The starting design is a 92-residue minibinder that lays one strand along an exposed strand of its target, an acyl-CoA thioester hydrolase from Burkholderiales. Every structure and binding verdict here comes from computation, not from experiment.

Target sequence: MSSAPSDSKRSTPWLKTDFEFFESVTLRWADNDSYGHINNAHYYSFFDTAVDAFLLDRDYRKYLSGDRQTLVVASECRYFTQVSAPGWIRVGVRIGKIGRSSVTYDVAVFTDESDLAAAQGLFVHVCVNRETQRPVEVPADFRLAAKLT

Starting binder: MTITITPYTDDDGNTVVRIEFTNDAGPSMVVLFEADPDGEEVRQRRMGAPFEVDDIADFSDDDIVLLTPEEEAALDDAQPEALQLLLDLVNS

Predicted structure:
């Protein structure tokens, strides 16, 4: 049993039950680094793919397209346990926060070996005008849809 | 185009390895690999360099940085070295 720090900065792994949506991702040998574990750069790609899949599953893409688009502008990932190919992971996605121009997704990686996240983090989209590339407000219909779910 | 990898210990005692991508206009992107003082929690953060926010949850519209595909590829190539440096420092 390890002692926890008194500071709230230390993350606690999320549970699979904290998420309703999951995207399955196949891990390949090429995804491992020279030490036999998944390269951290691949977690960013896993999250990017899973957030896109979430938006398609919820039919939210329609609110975020046309004269606007979303761009990834920031991310954070915390690693709790090593993950190695080959195999499968499940990437949980939920909306964590909707700012004025941004949507922050909670993202987490799960394996079949535990109900606790192996890695988790935040993934930040910003809505921009497609032509000017300047931030615009998150559409009101997206906000409403996200509240009902 | 220049990629700089800099290890340091922050004010909270975390071990940090900072990747900074710099072009002719100045710094454009930062990736931080961080470990708590006891080395038990490792994390990665990615953000635009001019506004290195302390917490991604505090992200604002002023923090937006767009990378080219070339810049994205260069950043991806640098991450394994930076992570290994962090792990070496934590385990020494």
């Amino acid at each position: 049993m390890s002692s926890a720090p008194s500071d709230s900065k230390r993350s606690t792994p999320w549970l699979k039950t904290d998420f309703e949506f999951f995207e399955s991702v196949t891990l390949r040998w090429a995804d491992n680094d020279s030490y036999g574990h998944i390269n951290n750069a691949h977690y960013y790609s896993f999250f990017d793919t899973a957030v896109d899949a979430f938006l398609l599953d919820r039919d939210y893409r329609k609110y975020l397209s046309g004269d606007r688009q979303t761009l990834v502008v920031a991310s954070e990932c915390r690693y709790f346990t090593q993950v190695s190919a080959p195999g499968w992971i499940r990437v949980g996605v939920r909306i964590g926060k909707i700012g004025r121009s941004s949507v922050t997704y909670d993202v987490a990686v799960f394996t079949d070996e535990s109900d606790l996240a192996a890695a988790q983090g935040l993934f930040v989209h910003v809505c921009v005008n497609r032509e000017t590339q300047r931030p615009v407000e998150v559409p009101a219909d997206f906000r409403l849809a996200a509240k009902l779910t | 185009m220049t990629i700089t990898i800099t290890p340091y210990t922050d004010d909270d005692g975390n071990t940090v390895v900072r990747i900074e991508f710099t072009n002719d206009a100045g710094p454009s992107m930062v990736v931080l690999f961080e470990a708590d003082p006891d080395g038990e929690e490792v994390r990665q953060r990615r953000m635009g360099a001019p506004f290195e926010v302390d917490d991604i949850a505090d992200f604002s519209d002023d923090d937006i940085v767009l990378l080219t595909p070339e810049e994205e590829a260069a950043l991806d190539d640098a991450q394994p070295e930076a992570l290994q440096l962090l792990l070496d420092l934590v385990n020494s």

In the binder's fourth strand, Val42, Gln44 and Arg46 form backbone hydrogen bonds with the target's Tyr79, Cys77 and Ser75. The following loop rests Ile56, Phe59 and Ile64 on a nonpolar target patch that includes Val73, Ala74, Leu122 and Val126. This design is the current lead until a mutant outranks it.

## F33D

Phe33, in the binder's third strand, leans against target Asn40. Is F33D an upgrade? No, it is predicted to be a severe downgrade. No reliable pose emerges, perhaps because trading a large aromatic ring for a charge unsettles the binder's fold or its fit.

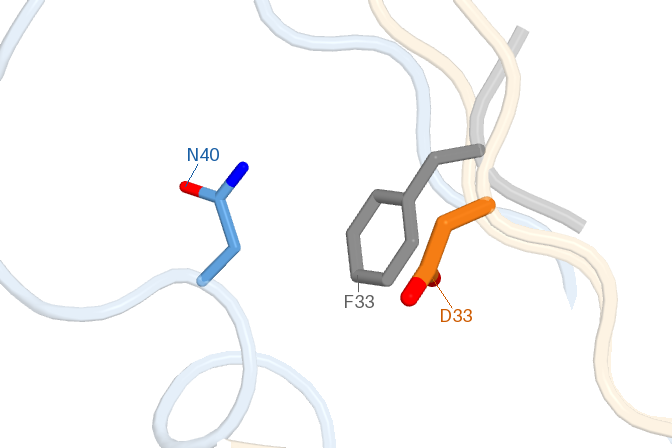
F33D beside target Asn40, with the old side chain gray, the new one orange and the target blue. These views use one predicted model apiece and draw its polar contacts as dashes; only those that persist from model to model count as bonds in the text.

## V53D

The binder's Val53 sits in a loop, with no lasting target contact. Does V53D make the binder less sticky? No, it is predicted to be stickier, and becomes the current lead.

Asp53 has no steady partner either. Binder Phe59 gains contact with target Ser102, while contacts with target Pro135 and Ala41 are lost. These changes don't readily explain the gain.

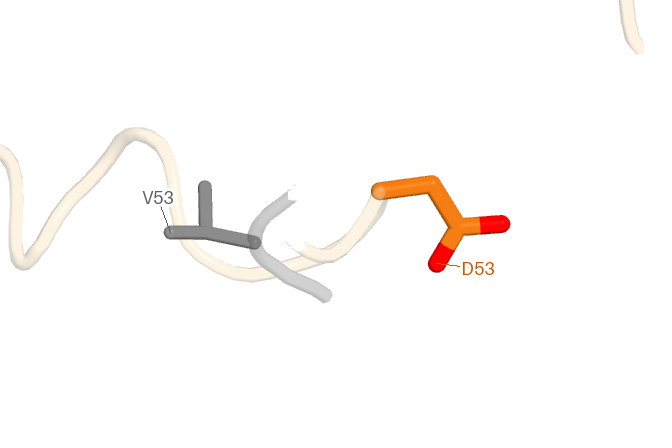
V53D, with the old binder laid onto the new pose and no target residue near enough to draw.

## D11N + E41I + R45K + M47G

Binder Glu41 hydrogen-bonds to target Ser11 and forms a salt bridge with target Arg78. Binder Arg45 rests against target Glu76, while Asp11 and Met47 have no steady target contact. What consequence do these four edits have? Predicted binding becomes stronger, and all four pass into the current lead.

The pose shifts, with Ile41 settling against target Asn40 and Tyr79. Binder Arg43 gains a salt bridge to target Glu76, and binder Glu40 a hydrogen bond to target Gln82. Nonpolar packing against the tyrosine plausibly helps, but no single edit can take the credit.

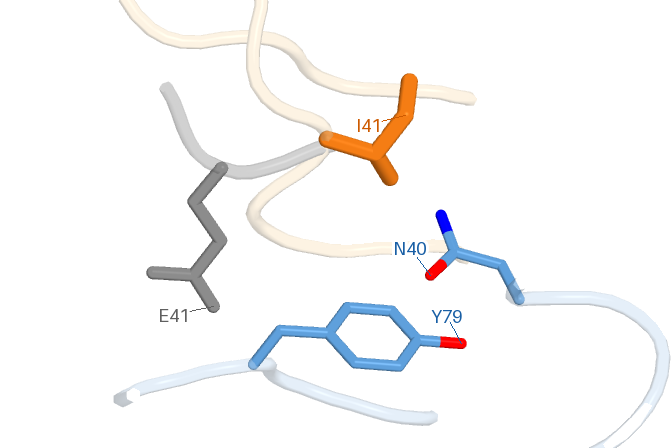
E41I with target Asn40 and Tyr79, the old binder laid onto the new pose.

## V42Y + I56Q + A57E + L66N

Binder Val42 pairs with target Tyr79, Ile56 contacts target Glu76 and Leu122, Ala57 skims the surface, and Leu66 meets target Pro135. What happens to affinity when all four change? Predicted affinity falls sharply.

Tyr42 keeps the backbone pairing, but the pose moves, and Gln56 and Asn66 only brush the target. Losing two greasy side chains may cost more than Glu57 recovers through its new hydrogen bond to target Ser102.

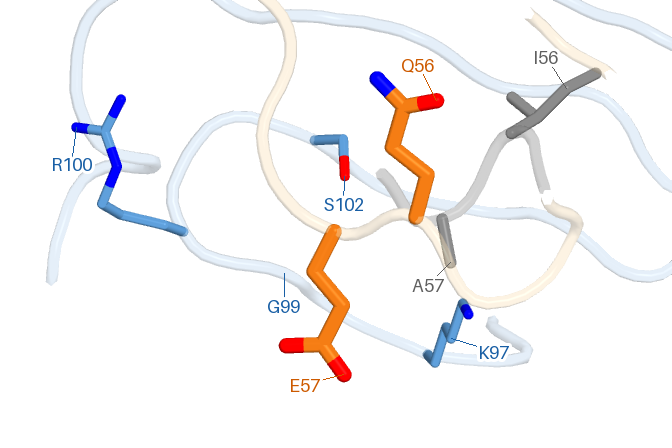
A57E and I56Q with target Lys97, Gly99, Arg100 and Ser102, the old binder laid onto the new pose.

## E40F + R46L + A57M + D58N

Binder Glu40 hydrogen-bonds to target Gln82, and Arg46 pairs with target Ser75. Ala57 makes only glancing contact, and Asp58 nothing steady. Is this set of edits an upgrade? No, it is a large predicted downgrade.

The binder docks differently, with Phe40 pairing with target Tyr79 and Leu46 with target Val73. The strand appears to have slid by two residues, probably into a poorer alignment.

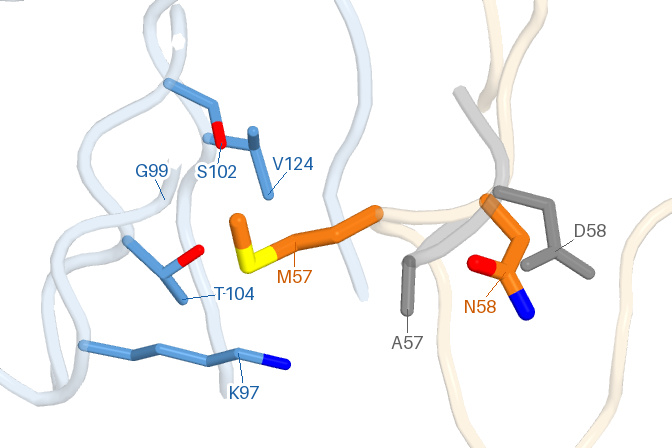
A57M and D58N near target Gly99, Ser102 and Val124, the old binder laid onto the new pose.

## A57Y

Binder Ala57 grazes the target's Arg10, Lys97 and Leu122. With A57Y, does the binder become less sticky? No, it is modelled as about equally sticky, so the current lead keeps alanine.

Tyr57 lies against target Gly121 and Leu122, and binder Asp58 gains a salt bridge to target Lys97. Extra contacts need not make a better design.

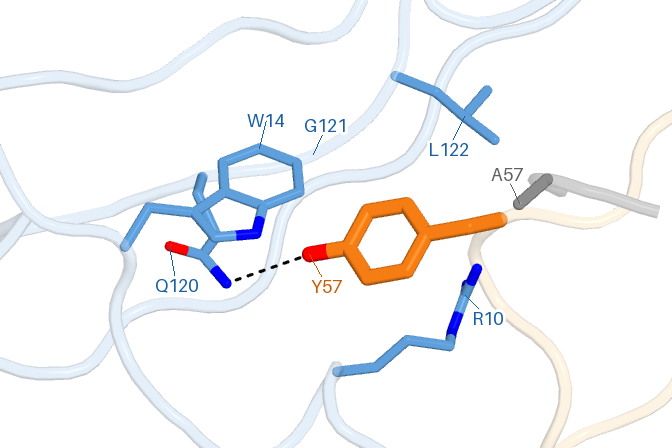
A57Y among target Arg10, Trp14, Gln120, Gly121 and Leu122.

## V31A + E40N + D55N + S60D

Binder Val31 has no steady target contact, Glu40 bonds to target Gln82, and Asp55 and Ser60 lightly touch target Glu76 and Lys97, respectively. What do these edits do to binding? It is predicted to become weaker.

Asn40 loses the hydrogen bond, and binder Phe59 lifts off target Val73 and Ala74. These losses may outweigh the gains, which include Asn55 meeting target Arg10.

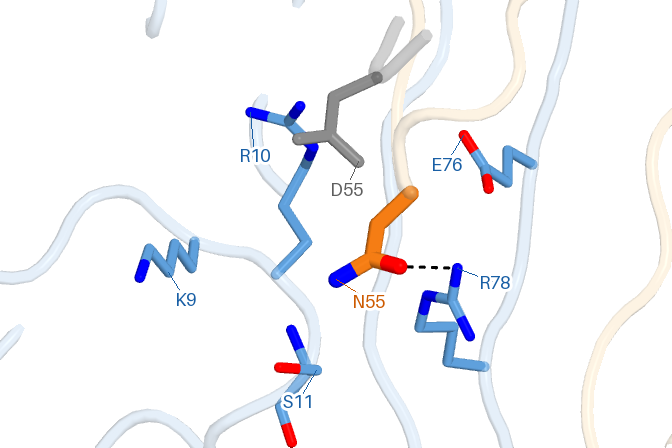
D55N near target Lys9, Arg10, Ser11, Glu76 and Arg78.

## I41W + R46L + A57Q + D61T

Binder Ile41 sits against target Asn40 and Tyr79, and Arg46 pairs with target Ser75. Ala57 is at the fringe, while Asp61 hydrogen-bonds to target Arg100, Ser101 and Ser102. What happens to affinity with these edits? Computed affinity drops steeply.

The strand slips, so binder residues 42, 44 and 46 now pair with target Cys77, Ser75 and Val73. Thr61 also lacks the aspartate's hydrogen bonds. R46L is shared with the earlier slipped mutant, which makes it a suspect, though it is not isolated.

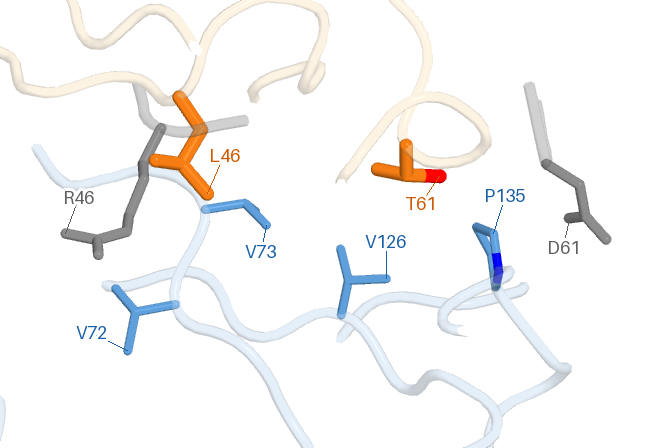
D61T and R46L with target Val72, Val73, Val126 and Pro135, the old binder laid onto the new pose.

## I41S + V42D + G47M + I56Q

Binder Ile41 and Val42 engage target Tyr79, Gly47 grazes target Val73 and Ala74, and Ile56 presses on target Glu76 and Leu122. Is this mutant an upgrade? No, the prediction is a major downgrade.

The binder can no longer be placed with confidence. Turning three branched, nonpolar residues polar probably undermines both the packing and the strand.

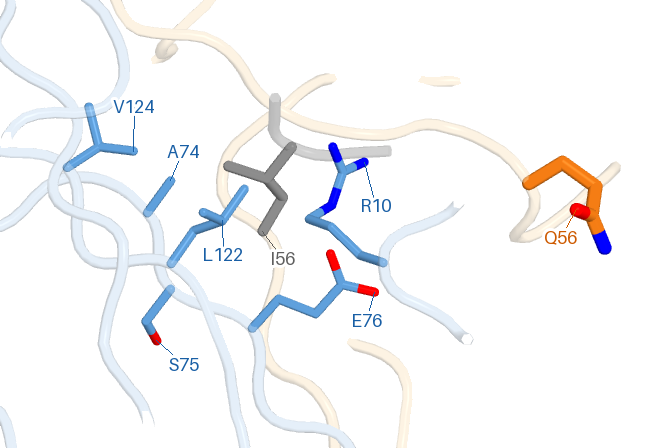
I56Q near target Ala74, Ser75, Glu76 and Leu122, the mutant laid onto the earlier design's pose.

## V42S + R43F + R46N + L66R

Binder Val42 and Arg46 pair with the target strand, Arg43 forms a salt bridge with target Glu76, and Leu66 touches target Pro135. Do these edits leave the binder less sticky? Yes, it is predicted to be far less sticky.

Binder Ile41 and Phe43 take over the pairing with target Tyr79 and Cys77, and the salt bridge is gone. This one-residue offset likely presents the strand's side chains to less suitable neighbors.

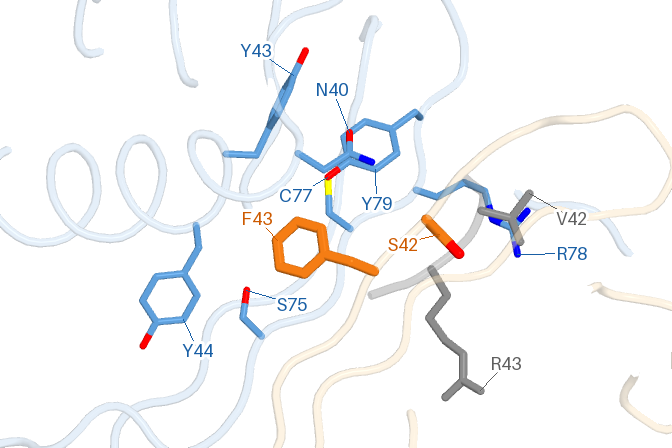
R43F and V42S with target Tyr44, Cys77, Arg78 and Tyr79, the old binder laid onto the new pose.

## K45M

Binder Lys45 lies against target Glu76. What consequence does K45M have? Modelled binding becomes stronger, and Met45 joins the current lead.

Methionine keeps that contact. Binder Ile56 gains target Ala74 and binder Ile64 gains target Pro135, although binder Asp61 gives up some hydrogen bonding. Arginine, lysine and methionine all simply pack here, which suggests that a long nonpolar stretch matters more than a positive tip.

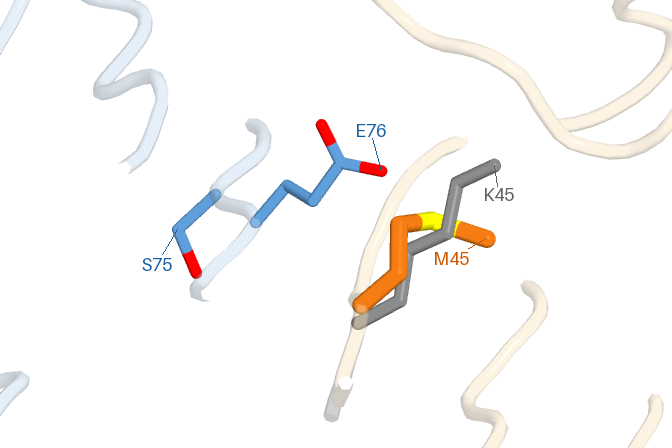
K45M beside target Ser75 and Glu76.

## P27A

Pro27 lies in a binder loop with no steady target contact. What happens to affinity with P27A? Predicted affinity holds about steady, and the edit is not kept. Ala27 also stays clear of the target, which probably explains the indifference.

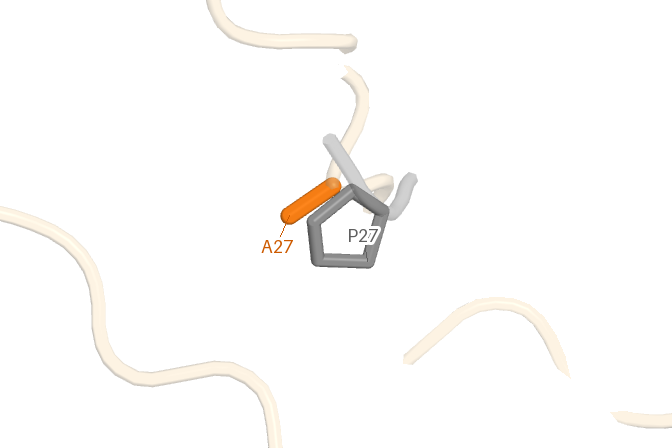
P27A, with no target residue close enough to draw.

## R46P

The backbone of binder Arg46 hydrogen-bonds to that of target Ser75. Is R46P an upgrade? No, it is a drastic computed downgrade, with no dependable pose. Proline lacks a backbone NH and fits poorly in strands, so it likely breaks the pairing.

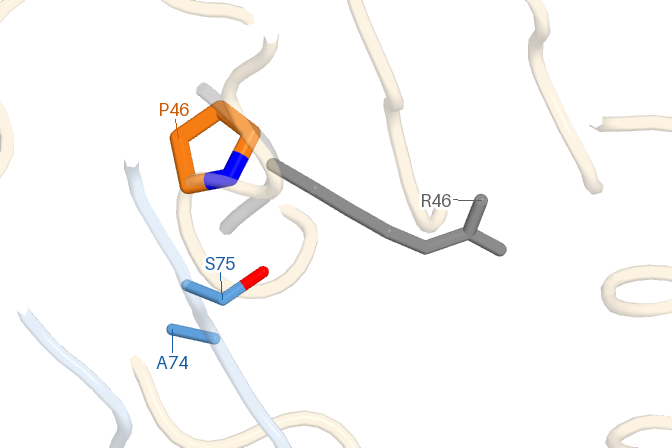
R46P beside target Ala74 and Ser75.

## R46N

This edit also replaces binder Arg46, the partner of target Ser75. Does R46N make the binder less sticky? Yes, it is predicted to be less sticky, though the loss is smaller than with proline.

Asn46 keeps the backbone bond, but binder Gln44 loses its hydrogen bond to target Tyr79. Asparagine's weak preference for strands may loosen this segment.

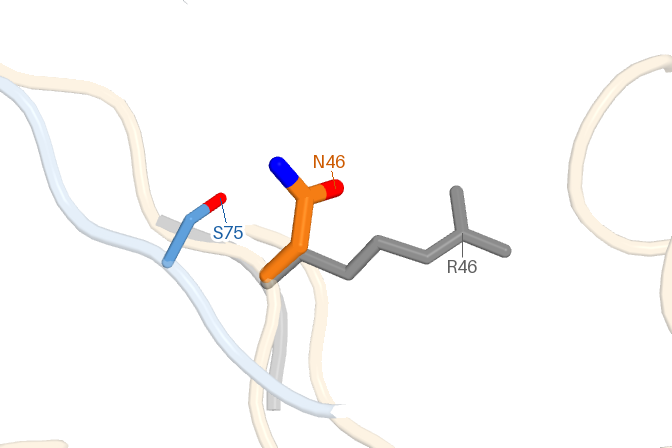
R46N beside target Ser75.

## A57S

Binder Ala57 only brushes target Arg10, Lys97 and Leu122. What does A57S do to binding? Predicted binding is essentially unchanged, and alanine stays. Serine makes the same faint contacts, as one might expect from a similarly small side chain.

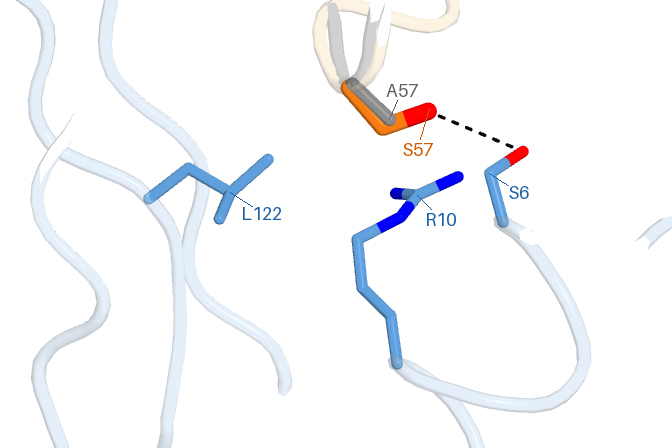
A57S near target Ser6, Arg10 and Leu122.

## What this target wants

The best design carries D11N + E41I + R45M + M47G + V53D. It is predicted to bind far better than the start, with a confidently modelled interface.

Final binder: MTITITPYTDNDGNTVVRIEFTNDAGPSMVVLFEADPDGEIVRQMRGGAPFEDDDIADFSDDDIVLLTPEEEAALDDAQPEALQLLLDLVNS

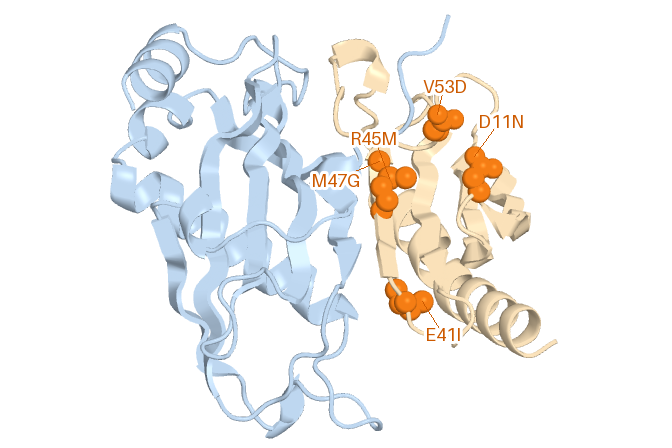
The final complex, with the target pale blue, the binder pale orange and side chains that differ from the start as orange spheres.

Above all, the predictions favor a well-aligned strand, with binder positions 42, 44 and 46 paired to target Tyr79, Cys77 and Ser75. Valine, glutamine and arginine serve there. Around them, the preferred design has nonpolar Ile41 against target Tyr79, and positive Arg43 and long, uncharged Met45 at target Glu76.

The binder's loop supplies a second grip, with hydrophobic Ile56, Phe59 and Ile64 covering the target's nonpolar patch. Acidic Glu40 and Asp61 secure the edges, the first at target Gln82 and the second at target Arg100 and Ser101. Aspartate is favored over valine at binder position 53 despite making no steady contact, while positions 27 and 57 tolerate the single edits tried.

The predictions argue against aspartate in place of binder Phe33, and against proline or asparagine at 46. With less certainty about individual edits, they also disfavor combinations that make the hydrophobic anchors polar or push the strand out of alignment.